# Side-chain swaps in a nanobody against an IrrE N-terminal-like protein

The target is an IrrE N-terminal-like domain-containing protein from *Bifidobacterium ramosum*.

Target sequence: MSIDSTPHASALGAANQAGSFQSFPDDMLGDNRSLPRLLAVRNPGGSSISLPVDPFQSYGRMRMTLYESAPGLTVMSDLLPGKMDGVYCRSTDTILIDRRITLTKKRCALVHELVHRWYGDDGDGQYSAWQESRCRLETARLMVRLDEYADAERMYEGDVFLIAAELDRTVQVIQDFQRLLREGATRTLLTFDDTNVLR

Starting nanobody (the binder), numbered sequentially: QVQLVESGGGLVQAGGSLRLSCAASGFNFIITEDHWYRQAPGKEREWVAAINTSIGYTHYADSVKGRFTISRDNAKNTVYLQMNSLKPEDTAVYYCNVRVRSRDLRVTEYWGQGTQVTVSA

In silico complex, binder last:
């Protein structure tokens, strides 16, 4: 799956993105006392995305909740091409989740496609690289609690596969969360007027 | 409805700097993303940079990485493009693109009128 051309011109954004995420510096993740300072780093005054489900629920419970909370949305299982786990079709307000993937992947894919829906992205042709990158970071922010991540990171000494299994998330979601933490810390160091805005 | 006020374009010598602004105002809107695009005469419109209002994620076209910085003042609903080390190839009309979400999940895009940036050799 490849991502092509400009973000706005491409309704065809790719659902699949390669990206080995390197480990964070030990000071940021190896000592839980360092994490609270990084948590104070947020995009101050930014919009808060709110999904029509609790993203900490199981896949099945989210599917049931969506019947009532998003009655215009259709969520279906299908056989999707390539290694695509899910897609959002804006014109029909439909999320497709690949029938063959694990429940952990279905859970993460459903939240991922709900984020695309919230932003009004259209996966009918494929998401742009920008749309997919932003969606991945937002999904990680929504699906990972920092305190639970910190406990798992300490317990498994940074092994992303064991952390992902512990938190019942895909490795990609955990890696995207690690990226979010690193970029949040960098942003705070560069932004003076808005450094005090909380979570 | 959303109104956009762009500013900051003009003529500059190569190696110089400009800062573009795009301020959004109106009632009952939530901006989710800001983008900058540019279009040189006879060429297709080219994406330049983006910033997300929720997580603050920024992304840049390869041709401008390290020279351009997108930023946003969320309280003023204003997005900026700081353009440093300008080259003649950066000459274009620059457009802001603002994506707005309503409570009923409608997503609407607004485009600025564009502002001319001219970089002389």

All structures and outcomes here come from computer prediction, not from experiment.

## V107K

The V107K swap in CDR3 sharply decreases the binder's predicted affinity. Val107 rests against target Gly120, whereas the lysine mutant cannot be placed with confidence. A long, charged side chain probably fits poorly against this stretch of target backbone. The starting nanobody remains the working design.

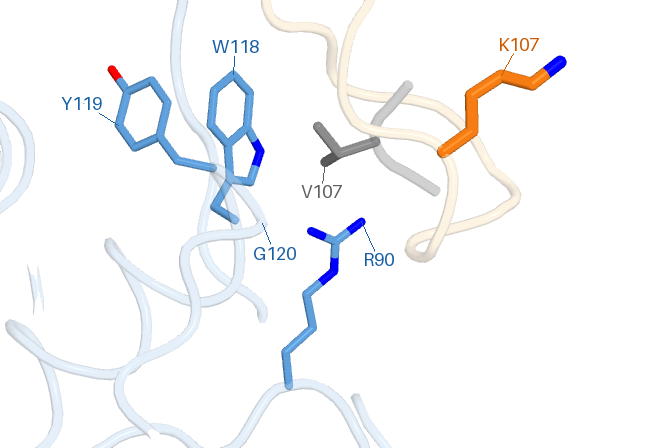
V107K laid onto the earlier pose near target Tyr119 and Gly120, with the old side chain gray, the new one orange and target residues blue. Each close-up shows one of several predicted models, with close polar atoms joined by dashes; only those that persist from model to model count as bonds in the text.

## R101L

Predicted affinity after R101L is greatly reduced, and the swap is dropped. Arg101 in CDR3 lies against target Trp118 and hydrogen-bonds to its backbone. The mutant has no reliable pose, but leucine's side chain cannot donate that bond, which may explain the loss.

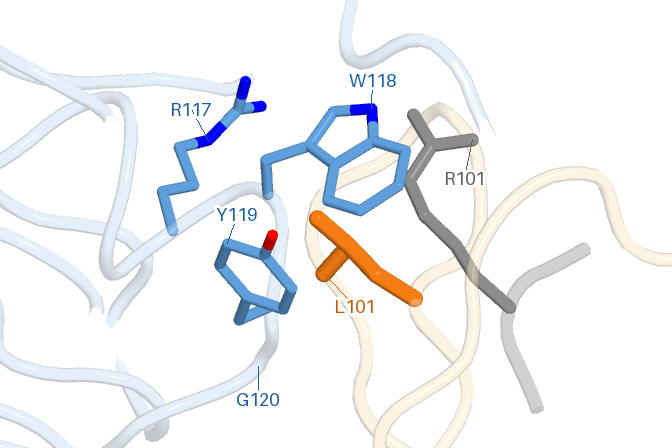
R101L laid onto the earlier pose beside target Arg117 and Trp118.

## N52K

The N52K mutant is predicted to bind far more loosely and is set aside. Asn52 in CDR2 hydrogen-bonds to target Tyr119 and touches Trp130. With lysine, no dependable pose emerges. The site may be too cramped for it, and nearby target Arg134 could repel its charge.

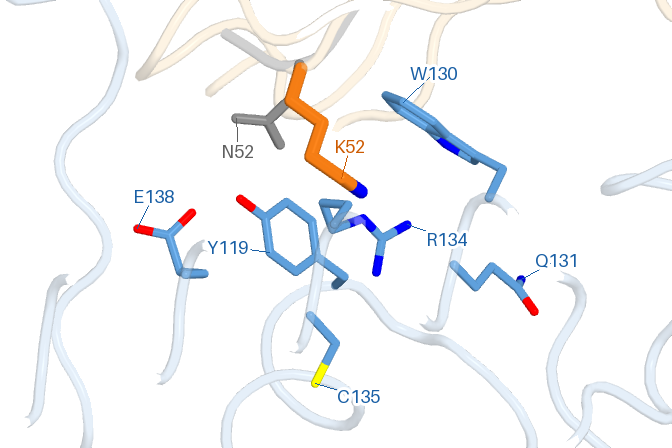
N52K laid onto the earlier pose among target Tyr119, Trp130 and Arg134.

## T32S

With T32S, the binder is expected to bind much less avidly, so threonine stays. Thr32 in CDR1 nestles against target Trp118 and Tyr119, while the mutant's placement is uncertain. Serine keeps the hydroxyl but lacks the methyl group, suggesting that threonine's branched shape matters against these rings.

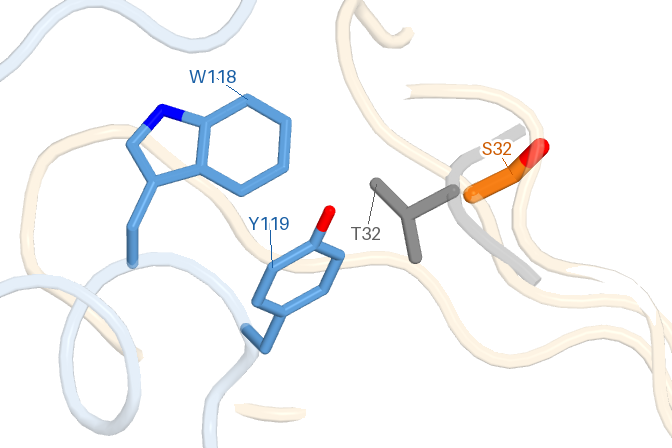
T32S laid onto the earlier pose next to target Trp118 and Tyr119.

## N52S

The predicted affinity conferred by N52S exceeds that of the working design. Serine touches target Tyr119 but gives up asparagine's hydrogen bond to it and the contact with Trp130. Binder Thr53 also loses its bond to target Ser47. These losses do not explain the gain, though a smaller residue may ease crowding, consistent with the lysine result. This mutant becomes the working design.

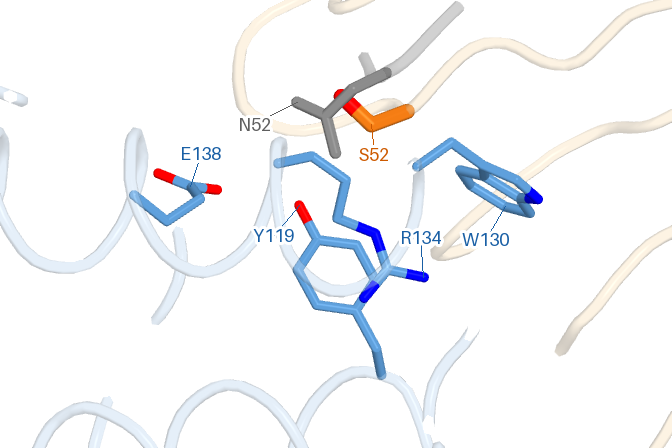
N52S with target Tyr119, Trp130 and Arg134.

## E33D

Against the working design, E33D ranks about equally for predicted binding and is not adopted. Like glutamate, aspartate at this CDR1 position touches target Trp130 and forms a salt bridge with Arg134. Other contacts rearrange: binder Arg101 gains a bond to the backbone of target Arg117, while binder Val107 leaves target Arg90 and Gly120. Either acid appears to serve.

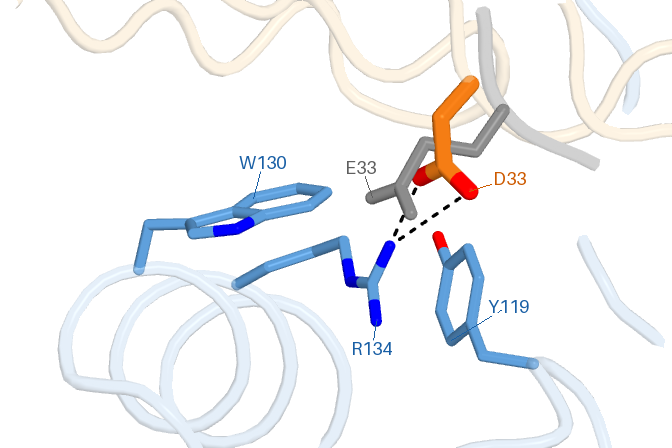
E33D beside target Trp130 and Arg134.

## G56D

The G56D swap in CDR2 greatly decreases predicted affinity and is discarded. Gly56 only grazes target Asn43, and aspartate only grazes Arg42. Elsewhere, binder Leu105 gains contact with target Arg117, but binder Asn74 loses target Gly45 and binder Val107 loses its bond to target Arg90. The local contacts explain little; the loop may need glycine's backbone freedom.

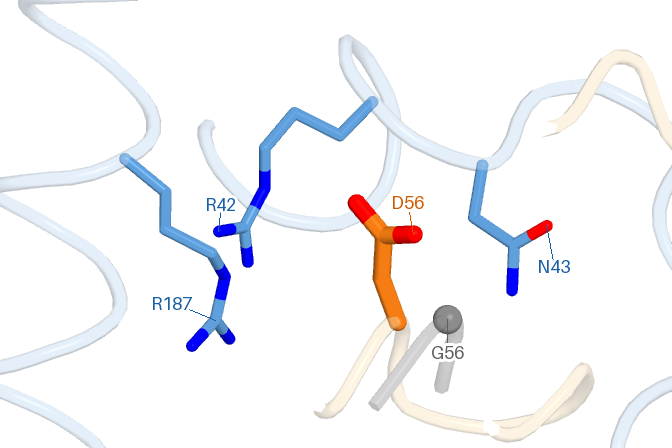
G56D near target Arg42 and Asn43.

## E33W

Predicted affinity after E33W is sharply reduced, so Glu33 stays. The mutant yields no trustworthy pose. Tryptophan cannot make the salt bridge to target Arg134 that both acids form, and its bulk may also crowd target Trp130.

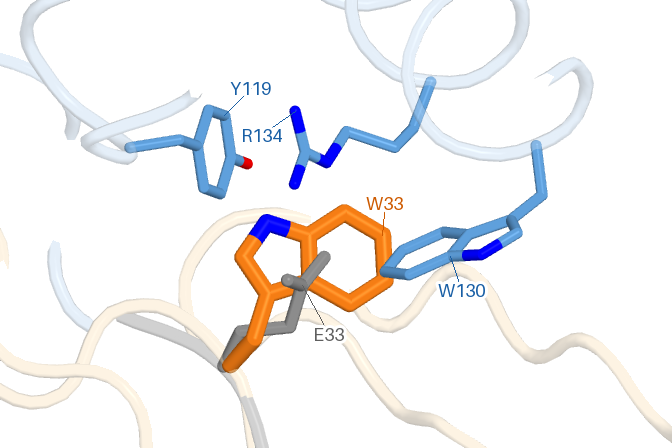
E33W laid onto the earlier pose by target Trp130 and Arg134.

## S54D

The S54D mutant is modelled as binding far more loosely and is rejected. Ser54 in CDR2 hydrogen-bonds to target Glu138 and the backbone of Ser47, while its own backbone bonds to target Asn43. The mutant's pose is unresolved. Aspartate probably suffers from replacing a hydrogen-bond donor with a negative charge next to Glu138.

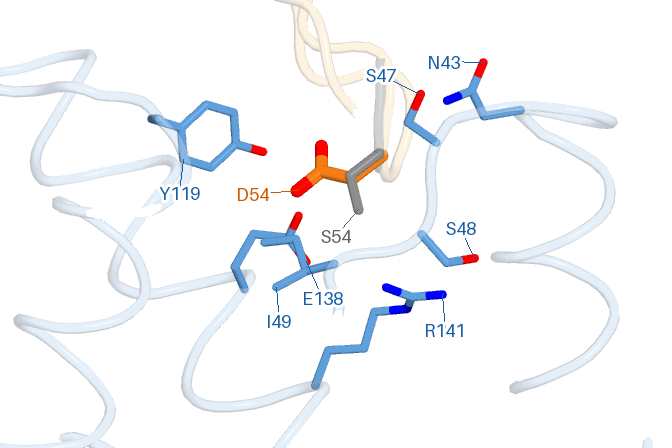
S54D laid onto the earlier pose among target Asn43, Ser47 and Glu138.

## T53H

With T53H, the binder is expected to bind about as before, and the working design stands. Thr53 in CDR2 bonds through its backbone to target Asn43. Histidine makes no persistent target contact, although binder Leu105 now touches target Arg117. Threonine's side chain therefore seems dispensable.

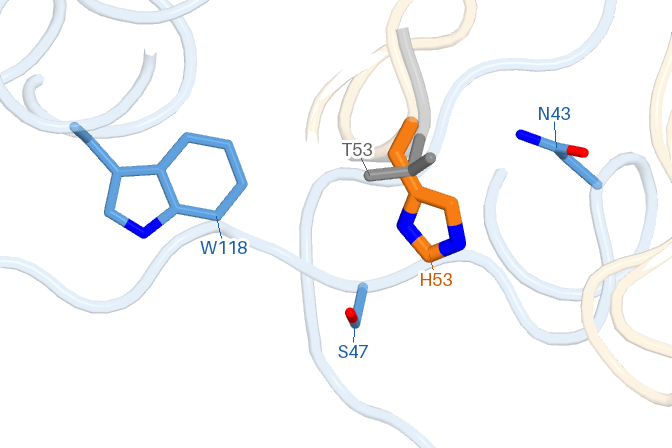
T53H near target Asn43 and Ser47.

## T53V

The computed affinity conferred by T53V exceeds that of the working design, which this mutant replaces. Valine keeps the backbone bond to target Asn43. Binder Ile55, Asn74 and Val107 lose contacts with target Glu138, Gly46 and Arg90, respectively, so the contacts do not account for the gain. Perhaps valine supports the loop by keeping threonine's branched shape without its hydroxyl.

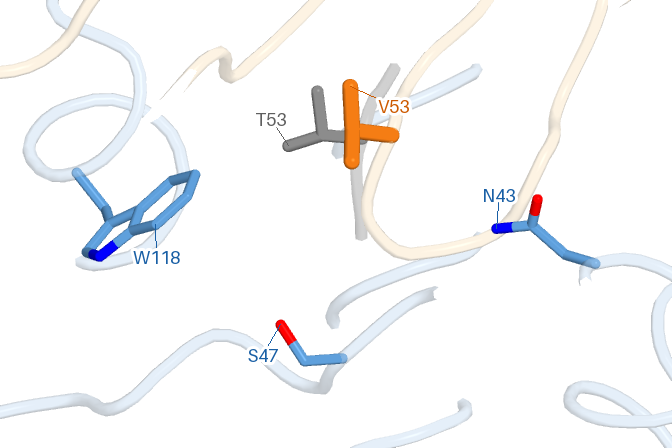
T53V near target Asn43 and Ser47.

## I55W

Compared with the working design, I55W ranks lower for predicted binding and is not kept. Ile55 in CDR2 sits against target Leu137 and Arg141, with a backbone bond to Arg42. Tryptophan touches Leu39, Arg42, Arg141 and Leu180 but loses that bond and the Leu137 contact. Its broad ring apparently reaches farther at the cost of a snug fit.

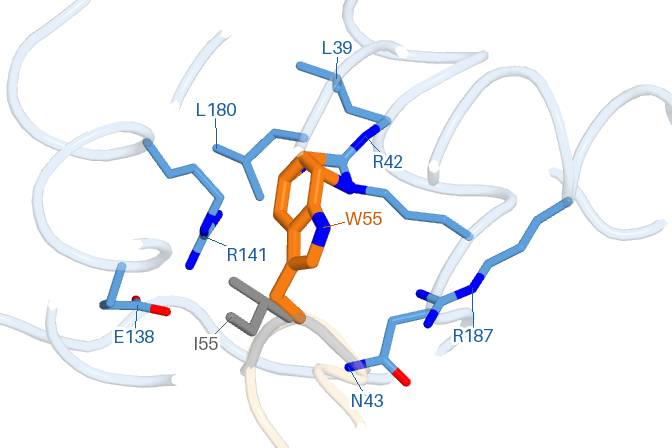
I55W among target Leu39, Arg42, Arg141 and Leu180.

## R101K

The R101K swap leaves predicted affinity essentially unaltered, and arginine is retained. Lysine likewise lies against target Trp118 and hydrogen-bonds to its backbone. Together with the leucine mutant, this suggests that the position needs a long side chain tipped with a donor, perhaps a positively charged one.

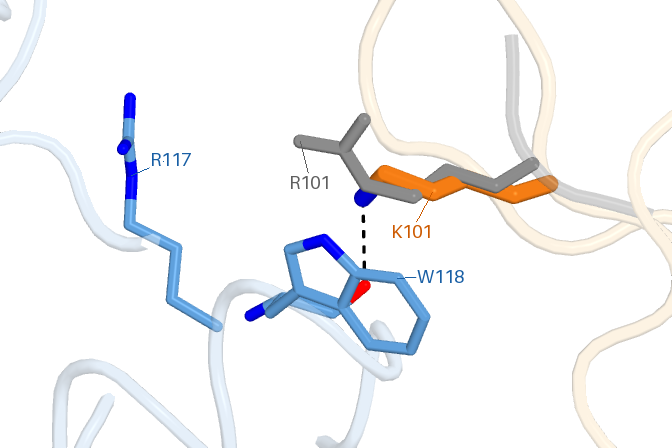
R101K beside target Arg117 and Trp118.

## Y57L

Predicted affinity after Y57L is improved, making this mutant the working design. Tyr57 in CDR2 contacts target Trp130, Ser133, Arg134, Leu137 and Arg179. Leucine keeps all but Arg179 and, as the pose shifts, adds Leu190, Thr191 and Phe192. Binder Thr58 now hydrogen-bonds to the backbone of target Leu190, and binder Ile30 meets target Trp118. The smaller, nonpolar side chain plausibly lets this target loop close against CDR2.

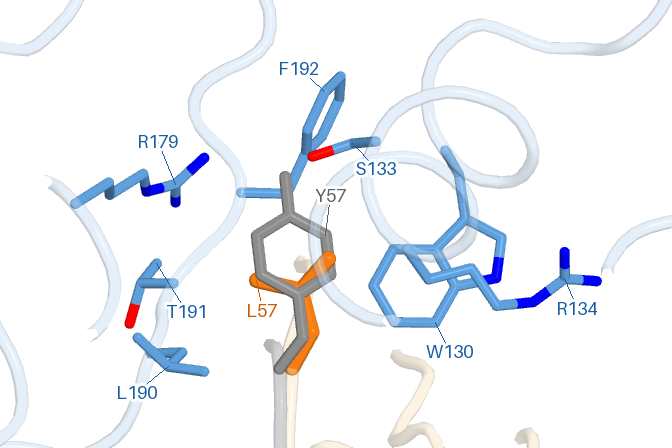
Y57L with target Trp130, Arg134, Arg179, Leu190 and Phe192.

## S52R

The S52R mutant is predicted to bind far more loosely and is abandoned. In the working design, Ser52 hydrogen-bonds to target Tyr119 and touches Trp130. With arginine, the binder adopts a different pose, forming a salt bridge to target Glu153. As with lysine, the original site seems unable to house a long, positive side chain.

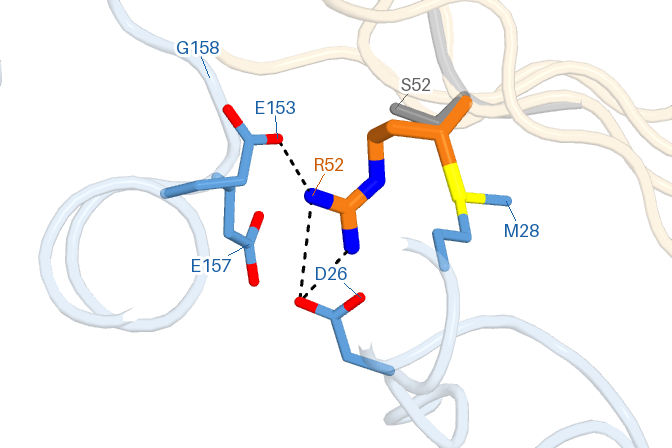
S52R with the old binder laid onto the new pose, near target Glu153 and Glu157.

## G56Q

With G56Q, the binder is expected to bind less avidly, so glycine stays. Gly56 brushes target Asn43 and Leu190; glutamine brushes Arg42, Pro44 and Leu190. Binder Val53 and Ser54 lose their bonds to target Asn43 and Ser47, respectively, although a possible repulsion between binder Asp62 and target Asp194 also disappears. Since both an acidic and a neutral replacement fare worse, adding a side chain probably disturbs the loop.

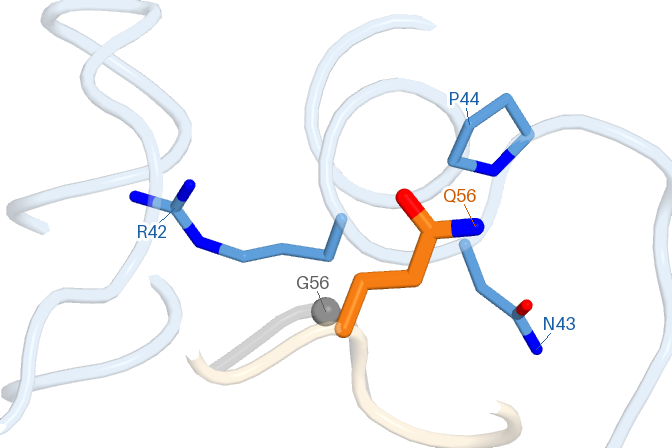
G56Q near target Arg42, Asn43 and Pro44.

## T32F

The predicted affinity conferred by T32F trails far behind that of the working design, which is kept. Phenylalanine still touches target Trp118 and Tyr119, but the pose shifts. Binder Ile30 loses target Trp118, and binder Leu57 loses target Leu190 and Thr191. The large ring seems to lever other contacts apart.

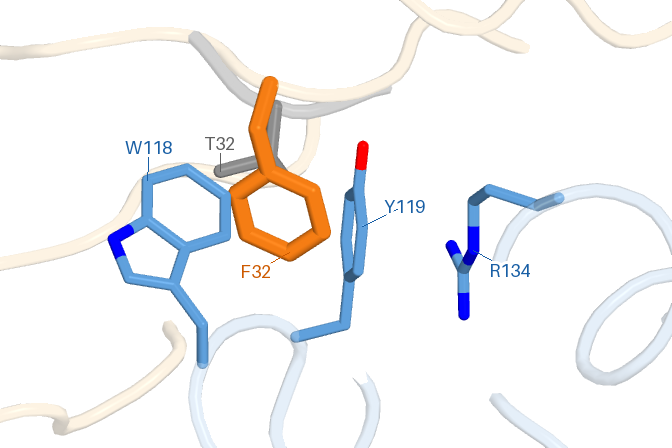
T32F with the old binder laid onto the new pose, beside target Trp118 and Tyr119.

## T32N

Set against the working design, T32N ranks far lower for predicted binding and is not carried forward. Asparagine keeps contact with target Trp118 and Tyr119 and adds a bond to the Trp118 backbone. Binder Ile55 and Asn74 gain contacts with target Arg134 and Gly46, respectively, but binder Ile30 and Leu57 suffer the same losses as with phenylalanine. Serine, phenylalanine and asparagine all fall short, pointing to a close fit for threonine's shape.

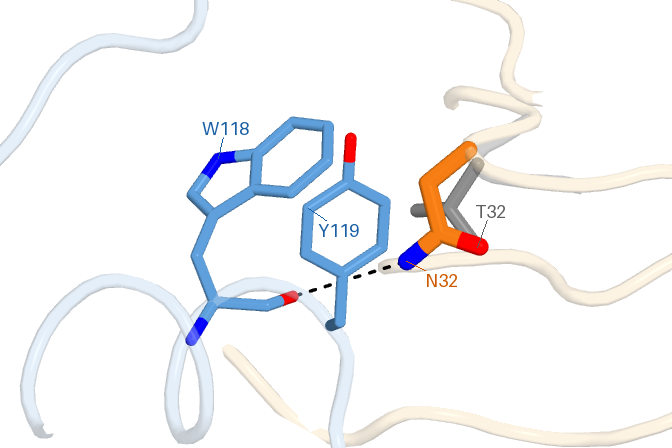
T32N next to target Trp118 and Tyr119.

## The final design

The best design carries N52S, T53V and Y57L. It ranks far above the starting nanobody for predicted binding, with a confidently modelled interface.

Final sequence: QVQLVESGGGLVQAGGSLRLSCAASGFNFIITEDHWYRQAPGKEREWVAAISVSIGLTHYADSVKGRFTISRDNAKNTVYLQMNSLKPEDTAVYYCNVRVRSRDLRVTEYWGQGTQVTVSA

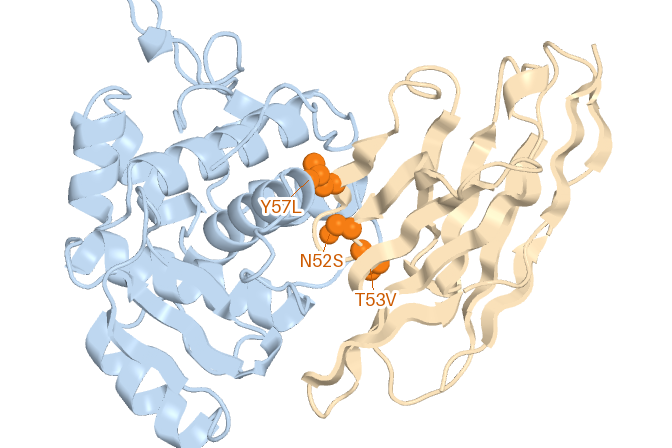
The final complex, with the target pale blue, the binder pale orange and the side chains changed from the start as orange spheres.

## What this target wants from a binder

The predictions favor a closely fitted CDR2. Binder position 52 suits a small serine between target Tyr119 and Trp130. Valine is preferred at 53, whose backbone bonds to target Asn43, and serine at 54, with its hydroxyl facing target Glu138. Aliphatic Ile55 and Leu57 cover target Leu137, with glycine between them. Leu57 also meets target residues 190 to 192, whose backbone pairs with that of binder Thr58.

In the other loops, the predictions favor branched Thr32 against target Trp118 and Tyr119, and an acid at binder position 33 opposite target Arg134. Arginine or lysine at 101 reaches the backbone of target Trp118, and compact Val107 fits against target Gly120.

They disfavor long, positive side chains at binder positions 52 and 107, aspartate at 54, leucine at 101, replacing Thr32 or Gly56, and large aromatic rings at 32, 33 or 55. An added contact offers little predicted benefit when it disturbs the fit elsewhere.